Design review of a minibinder against a STAS/SEC14 domain protein

The site on this STAS/SEC14 domain-containing protein, from the Bacteroidota/Chlorobiota group, posed a mixed chemical problem. Aromatic and aliphatic side chains lay beside acidic and basic ones, so a binder had to cover a greasy surface while accommodating charges of both signs. All structures and outcomes described here were computed, and only experiments could confirm them.

Target sequence: MKYRINFQISGDFLKVELSGNYPLDKFKEISGDIDKVIDENGISKVLVDLRSFEGRFGVFDGITHIENFREESKLLQFAILDMPMNKEKNDFFENASFNRGYKVLFFYSEIEAKKWLGVENAGEFERVLEKEY

Starting binder, 64 residues: MNDDEELKKIIRLLMEAIDALFDIKEKMTDPEDREIIRKKIKVLLGLLEKLIARLNRRRRARRR

Predicted complex (target, then binder):
Amino acid sequence: MKYRINFQISGDFLKVELSGNYPLDKFKEISGDIDKVIDENGISKVLVDLRSFEGRFGVFDGITHIENFREESKLLQFAILDMPMNKEKNDFFENASFNRGYKVLFFYSEIEAKKWLGVENAGEFERVLEKEY
Amino acid sequence: MNDDEELKKIIRLLMEAIDALFDIKEKMTDPEDREIIRKKIKVLLGLLEKLIARLNRRRRARRR
Repeated sequence: MKYRINFQISGDFLKVELSGNYPLDKFKEISGDIDKVIDENGISKVLVDLRSFEGRFGVFDGITHIENFREESKLLQFAILDMPMNKEKNDFFENASFNRGYKVLFFYSEIEAKKWLGVENAGEFERVLEKEY
Repeated sequence: MNDDEELKKIIRLLMEAIDALFDIKEKMTDPEDREIIRKKIKVLLGLLEKLIARLNRRRRARRR
């Protein structure tokens, strides 16, 4: 089972790229890493790129994940970049997140995601974390 | 089992059914069959949203 994680930062913007196959039991660790990077670097805007990632939450696991979001995350914007084939489930997760006070939107264009985050002109990126398994 | 617990059970069963339908859709190759399943999933996701909202509203009412 193989997956790759890459975290890059520009100012208060965090870009997370996931690729490969991601087992569910590892997702809690990745969420913890994201939270740590957010806290240590004053991040307020996050882009999570799932377009090269093969696995997705089922409805139950996705709701469970949303219910475990930190209260501090309500202050942040999360843009999730995905493939159009996942739109029905993503729309459901988007609504579930907003109903709980979180600013989570799914996008199918990187340009539109960055526009919503207000980071279209983000400058130099610093790599903070890279993992492979 | 009280009304909130029965509603939670129904919600869990609906989530499991929806996930099973997503699995079935992924295995189908006929576009018309996939579209039929997709439409059913969309309806069930709408019902799920309503039931979750109902549960949350009842929990808030009980706390008051």

The binder's first helix lay mainly against target Val59, Phe60 and Ile63, and its second against target Glu88, Phe92 and Asn95. Each step edited the current lead, initially this starting design.

Step 1 combined F22W, R38S, L45M and L48R. Binder Phe22 had touched target Lys89, binder Arg38 had paired with target Glu88, and both leucines had rested on target Phe92. Given these edits, the model expected diminished binding. No reliable pose emerged, though losing a salt bridge and putting charge beside an aromatic patch were plausible costs.

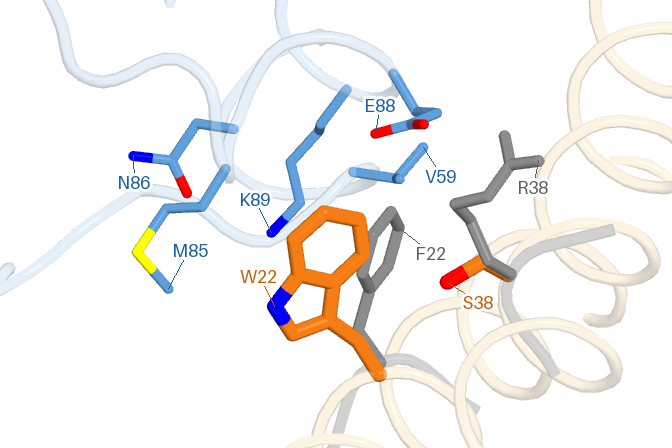
F22W and R38S, overlaid on the earlier pose near target Glu88 and Lys89, with old side chains gray, new ones orange and target residues blue. Dashes in these pictures mark polar contacts in a single prediction; some don't hold up in repeat predictions, and the text doesn't count them.

Step 2 made R12V, E26Q, L45F and I52V. Binder Arg12 had touched target Phe60, and binder Leu45 target Glu88 and Phe92; the other two had little or no contact. The edits likely made a looser binder than the current lead. Its placement was uncertain, leaving the cause open.

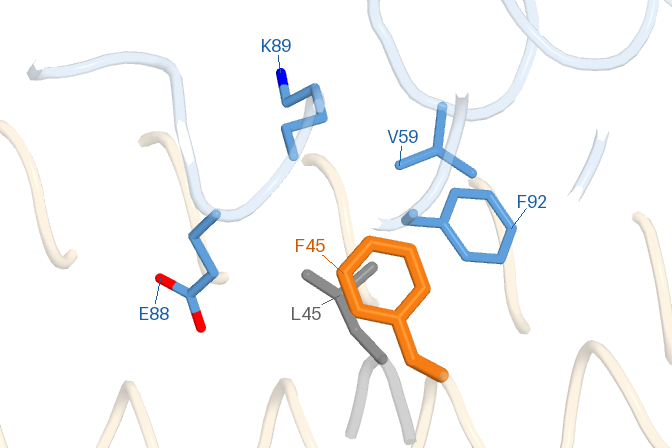
L45F among target Val59, Glu88, Lys89 and Phe92.

Step 3 tried R12D, M15I, E49V and I52Q. Binder Met15 had covered target Val59, Phe60 and Ile63, and binder Glu49 had hydrogen-bonded to target Asn95. Predicted binding stayed about level. Ile15 kept the methionine's partners, while the hydrogen bond and position 12's contact disappeared. Binder Gln52 settled on target Phe92 and binder Asp19 bonded to the target's Phe60 backbone, perhaps compensating.

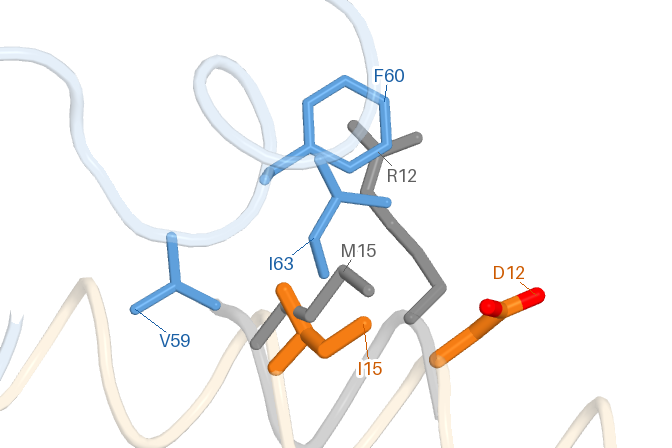
M15I and R12D beside target Val59, Phe60 and Ile63.

Step 4 brought R12K, L45F, I52L and R54A, again altering the binder's Arg12 on target Phe60 and its Leu45 on target Glu88 and Phe92. The computed verdict was reduced binding. The new phenylalanine reached target Val59 and Phe92, but the lysine found no steady partner. With contacts also gained elsewhere, the decline had no clear explanation.

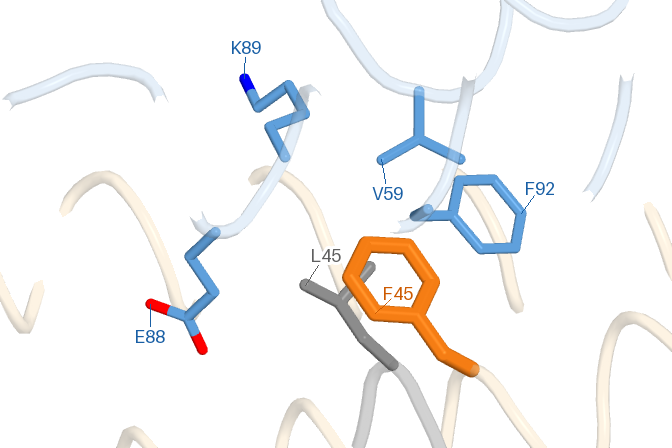
L45F with target Val59 and Phe92.

Step 5 tested E49N alone, where the second helix's glutamate had touched target Phe92 and hydrogen-bonded to target Asn95. The model expected essentially unaltered binding. Asparagine kept both interactions, suggesting that the negative charge was dispensable.

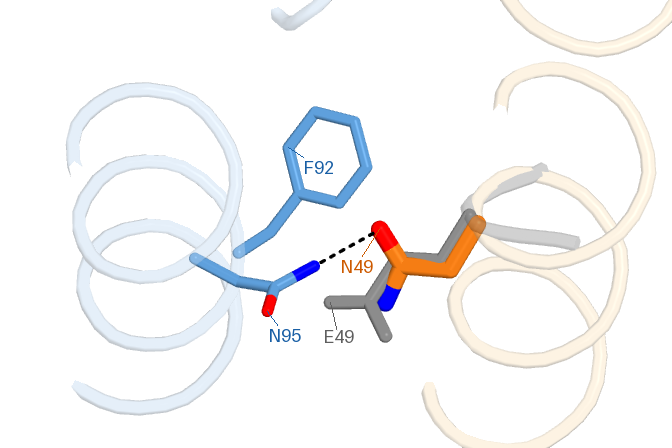
E49N beside target Phe92 and Asn95.

Step 6 introduced D19P in the first helix, whose aspartate had lain against target Gly58 and hydrogen-bonded to the target's Val59 backbone. This likely made a far looser binder, and no dependable pose was found. Proline cannot reproduce that side-chain bond and tends to disrupt helices; either could have been responsible.

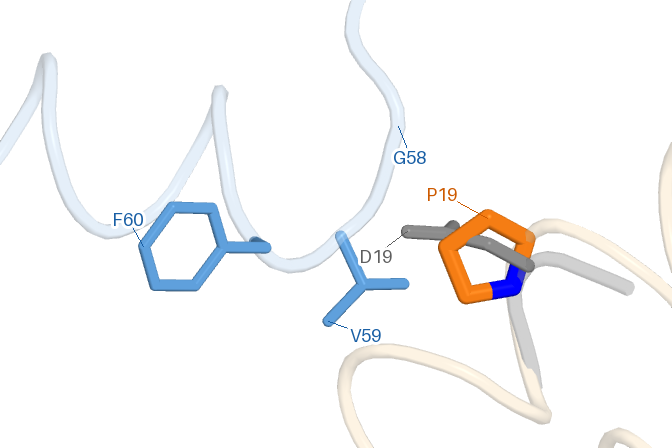
D19P, overlaid on the earlier pose by target Gly58, Val59 and Phe60.

Step 7 combined R12H, M15G, L45K and L48Q. The first two positions had touched target Phe60, the others target Phe92. Predicted binding fell sharply. The complex could not be modelled confidently, but three hydrophobic side chains were gone, and glycine may also have loosened the first helix.

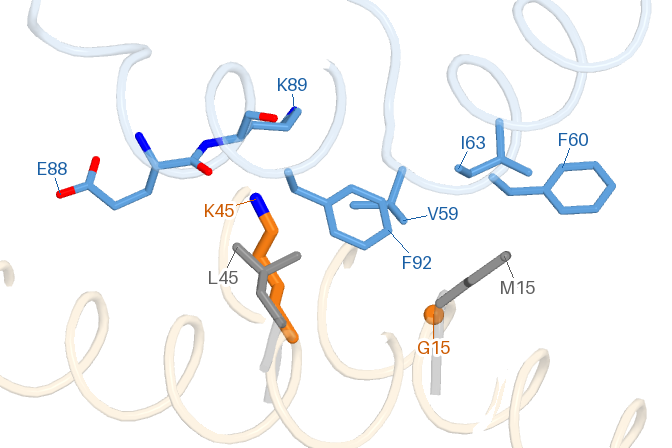
L45K and M15G, overlaid on the earlier pose near target Val59, Phe60 and Phe92.

Step 8 made K8M, M15A, L45F and E49N. Binder Lys8 had lacked a steady partner, binder Met15 had covered target Val59, Phe60 and Ile63, and the other two had shared target Phe92. The computed verdict was greatly improved binding, and this became the current lead.

Binder Met8 now reached target Phe60, binder Ala15 kept target Val59 and Phe60, and binder Phe45 spanned target Val59, Lys89 and Phe92. The binder's Ile18 also met target Val59, and its Asp19 paired with target Lys89, although its Arg38 lost the salt bridge. Since L45F had appeared in two poorer variants, context probably mattered: shrinking residue 15 may have made room for the ring beside target Val59. No variant isolated that pairing.

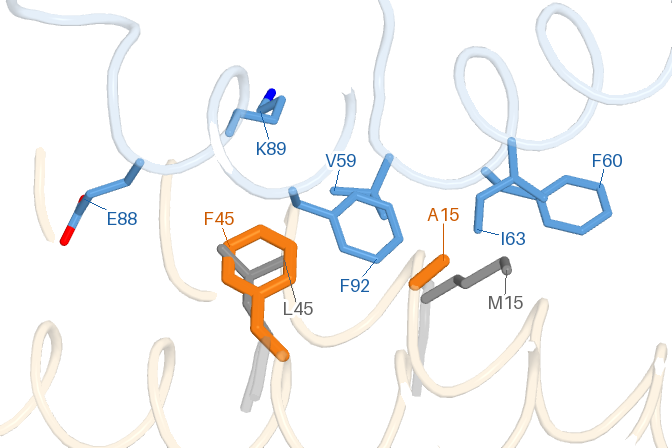
L45F and M15A among target Val59, Phe60, Lys89 and Phe92.

Step 9 tested R12K, where arginine had rested on target Phe60. Given this edit, the model expected much the same binding, so it was not kept. Lysine held the contact, probably because both side chains offer the ring a hydrocarbon stem.

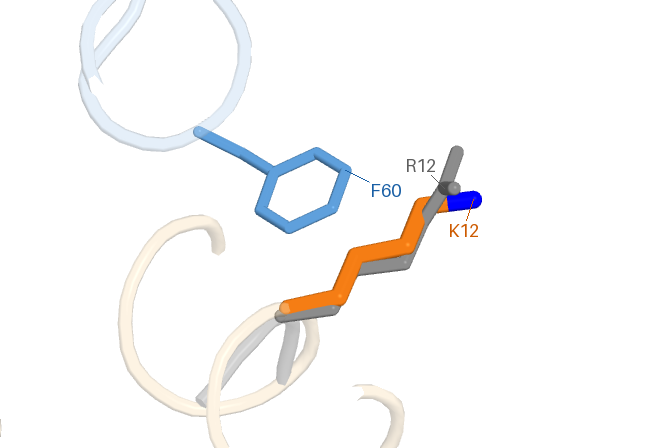
R12K beside target Phe60.

Step 10 tried M8W, A15Y, K25R and R59N. Binder Met8 and Ala15 had touched target Phe60, while binder Lys25 and Arg59 had formed salt bridges with target Glu88 and Glu67, respectively. The result was likely a much looser binder, with no trustworthy pose. Crowding by two large rings and removal of a charge pair were possible causes.

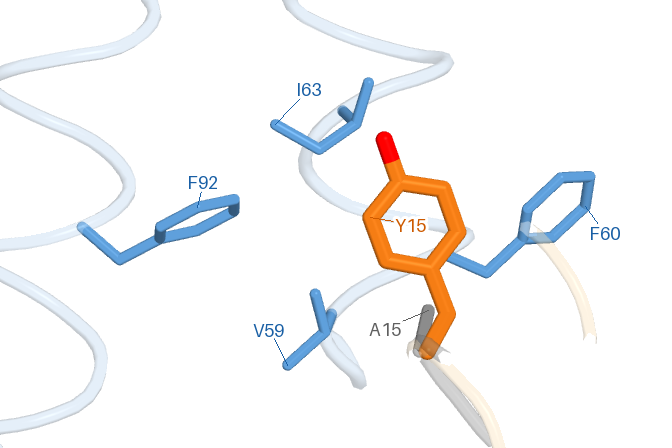
A15Y near target Val59, Phe60, Ile63 and Phe92.

Step 11 took K25R alone, changing the first-helix lysine paired with target Glu88. Predicted binding went up, and the edit joined the current lead. Arginine made the same salt bridge, so the contacts alone did not explain the gain; its longer reach and forked guanidinium group may have suited the carboxylate better. The other edits in step 10 had apparently masked a useful change.

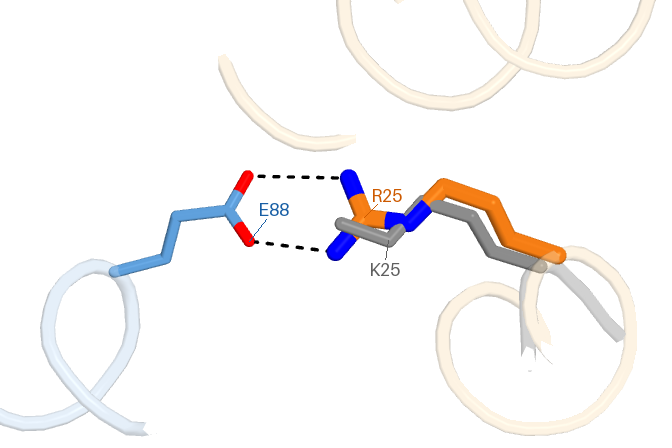
K25R beside target Glu88.

Step 12 made L48F in the second helix, where leucine had nestled against target Ile63 and Phe92. The computed verdict was greatly reduced binding. The ring added target Val59, but binder Ile52 lost target Ile63 and Phe92, and binder Arg59 lost target Glu67. The extra bulk probably levered the later part of the helix away.

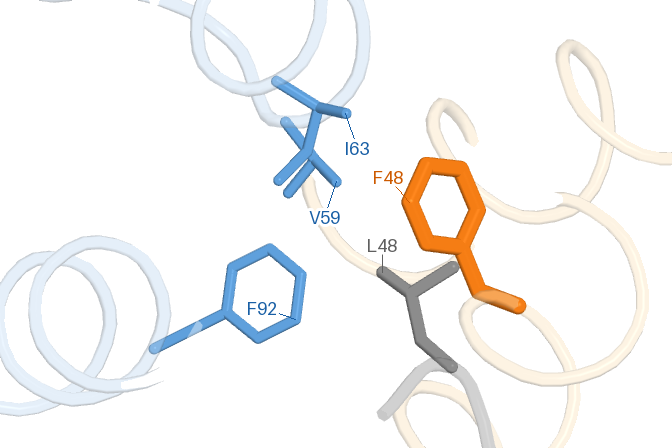
L48F among target Val59, Ile63 and Phe92.

Step 13 combined M8R, A15Y, R25K and R38H. The first two positions had touched target Phe60; binder Arg25 had paired with target Glu88, which binder Arg38 only grazed. The model expected severely diminished binding and gave no reliable pose. Tyrosine at position 15 was again a suspect, though never tested alone, and the useful Arg25 was also gone.

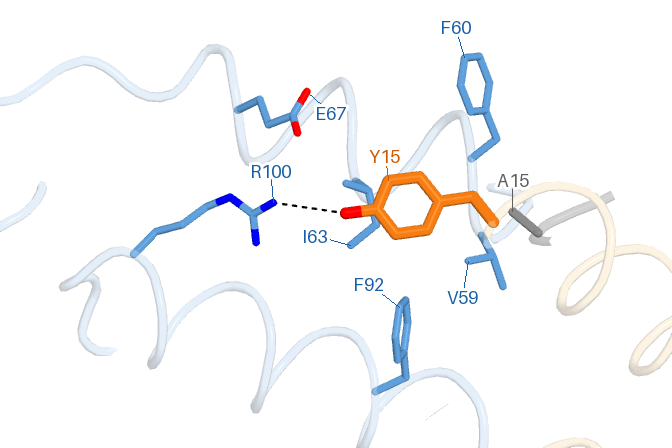
A15Y with target Val59, Phe60 and Ile63.

Step 14 brought I11E, I41R, F45L and L48Q. Binder Ile11 had touched target Phe60, binder Ile41 had brushed target Glu88, and the other two had covered target Phe92. These edits likely loosened binding greatly. Placement was uncertain, but polar groups facing those rings would presumably shed water without finding good partners.

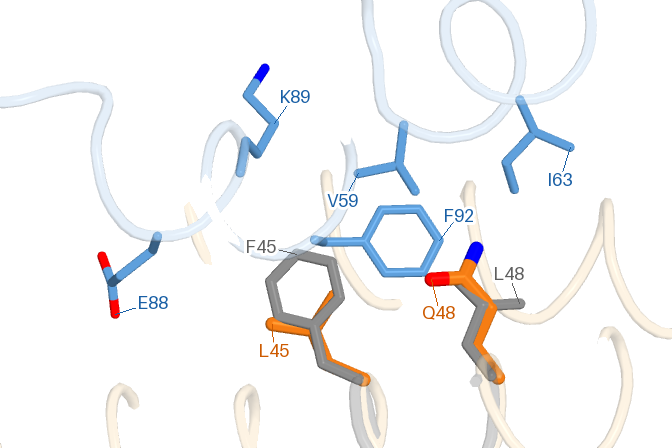
F45L and L48Q, overlaid on the earlier pose near target Val59, Ile63 and Phe92.

Step 15 tried I18T, R25E, F45E and N49K. Binder Ile18 and Phe45 had shared target Val59, while binder Arg25 and Asn49 had engaged target Glu88 and Asn95, respectively. Predicted binding dropped steeply. Binder Glu25 now faced the like charge of target Glu88, and binder Glu45 kept only target Phe92, which binder positions 49 and 52 no longer touched. Repulsion and poorer packing probably both contributed.

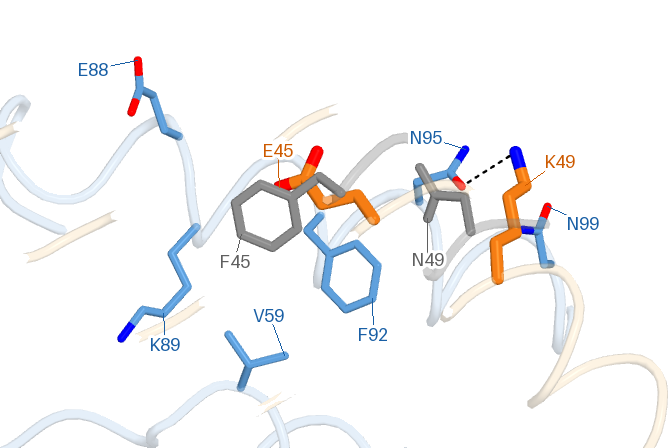
F45E and N49K near target Val59, Phe92 and Asn95.

Step 16 tested F22W, where the first helix's phenylalanine had lain against target Glu88 and Lys89. The computed verdict was reduced binding. Tryptophan kept both partners and added target Asn86, so no lost contact accounted for it; the larger ring may have fitted less comfortably.

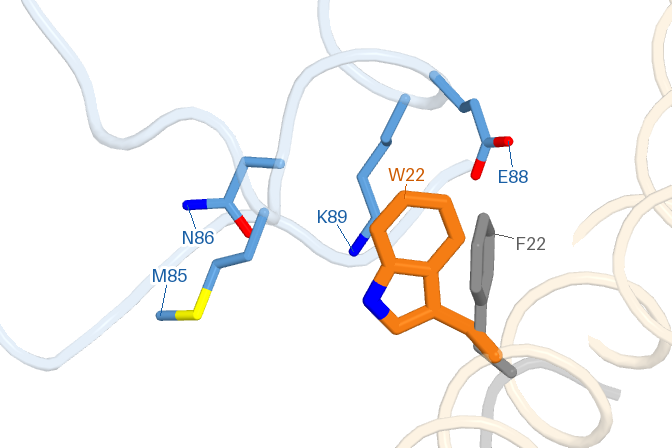
F22W beside target Asn86, Glu88 and Lys89.

Step 17 made I11M, R12M, F22Y and F45L. The first two positions had touched target Phe60, and both phenylalanines target Lys89. The model expected roughly unaltered binding, and the current lead stood. Binder positions 18 and 45 left target Val59, and binder Asp19 lost its salt bridge. However, binder Tyr22 hydrogen-bonded to target Glu88 and binder Met12 reached target Ile63. Such gains may have offset the losses, making Phe45 replaceable in this setting.

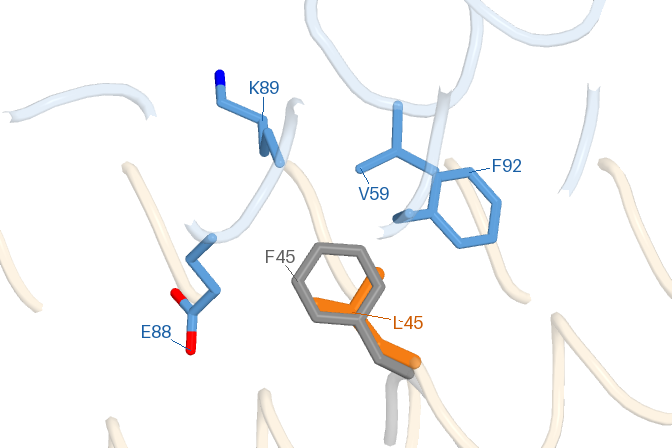
F45L among target Val59, Glu88, Lys89 and Phe92.

Step 18 combined R12K, A17T, R38K and N56D. Binder Arg12 had touched target Phe60, binder Asn56 had hydrogen-bonded to target Arg100, and the other two had little or no contact. Predicted binding rose, and all four edits were kept. Binder Asp56 formed a salt bridge with target Arg100, while contacts at the other positions were unchanged. That bridge was the likeliest cause, though it was not isolated.

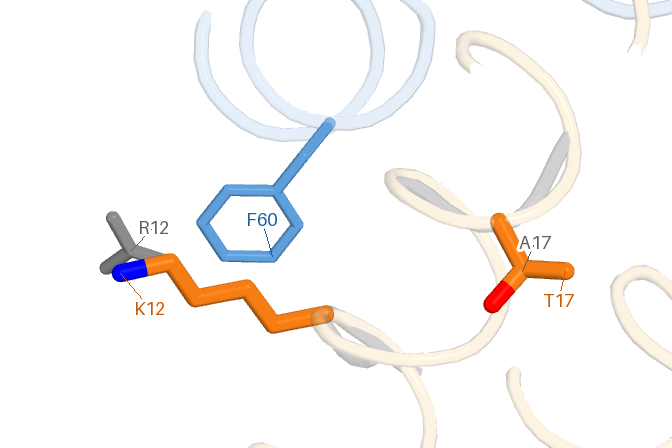
R12K and A17T with target Phe60.

The best design came from step 18 and carried K8M, R12K, M15A, A17T, K25R, R38K, L45F, E49N and N56D. It had a confidently modelled interface and was predicted to bind far better than the start.

Final sequence: MNDDEELMKIIKLLAETIDALFDIREKMTDPEDREIIKKKIKVLFGLLNKLIARLDRRRRARRR

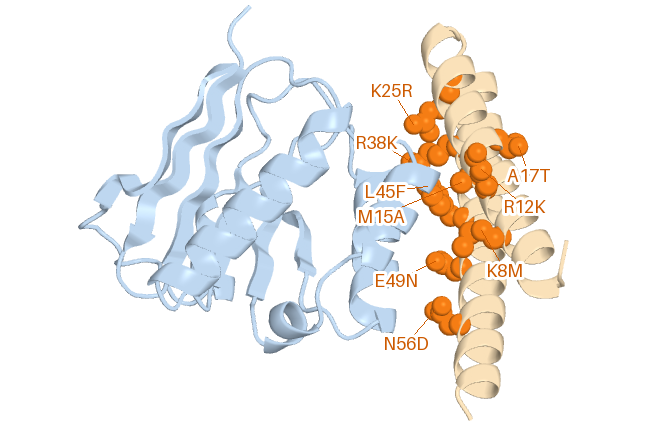
The final complex, with the target pale blue, the binder pale orange and side chains differing from the start as orange spheres.

The predictions favored close-fitting hydrophobic cover over target Val59, Phe60, Ile63 and Phe92. The binder supplied it through Met8, Ile11, Ile18, Leu48, Ile52 and a long side chain at 12, with small Ala15 accompanying aromatic Phe45. Binder Asp19 held the target's Val59 backbone and Lys89, phenylalanine suited binder position 22, and either asparagine or glutamate at 49 served target Asn95. Around this patch, the favored design matched charges: binder Arg25 to target Glu88, binder Asp56 to target Arg100, and binder Arg59 to target Glu67. The clearest things to avoid in the binder were proline at 19 and extra bulk from phenylalanine at 48 or tryptophan at 22. Combined edits also argued, less directly, against tyrosine at 15, an acid at 25 and polar replacements across the hydrophobic core.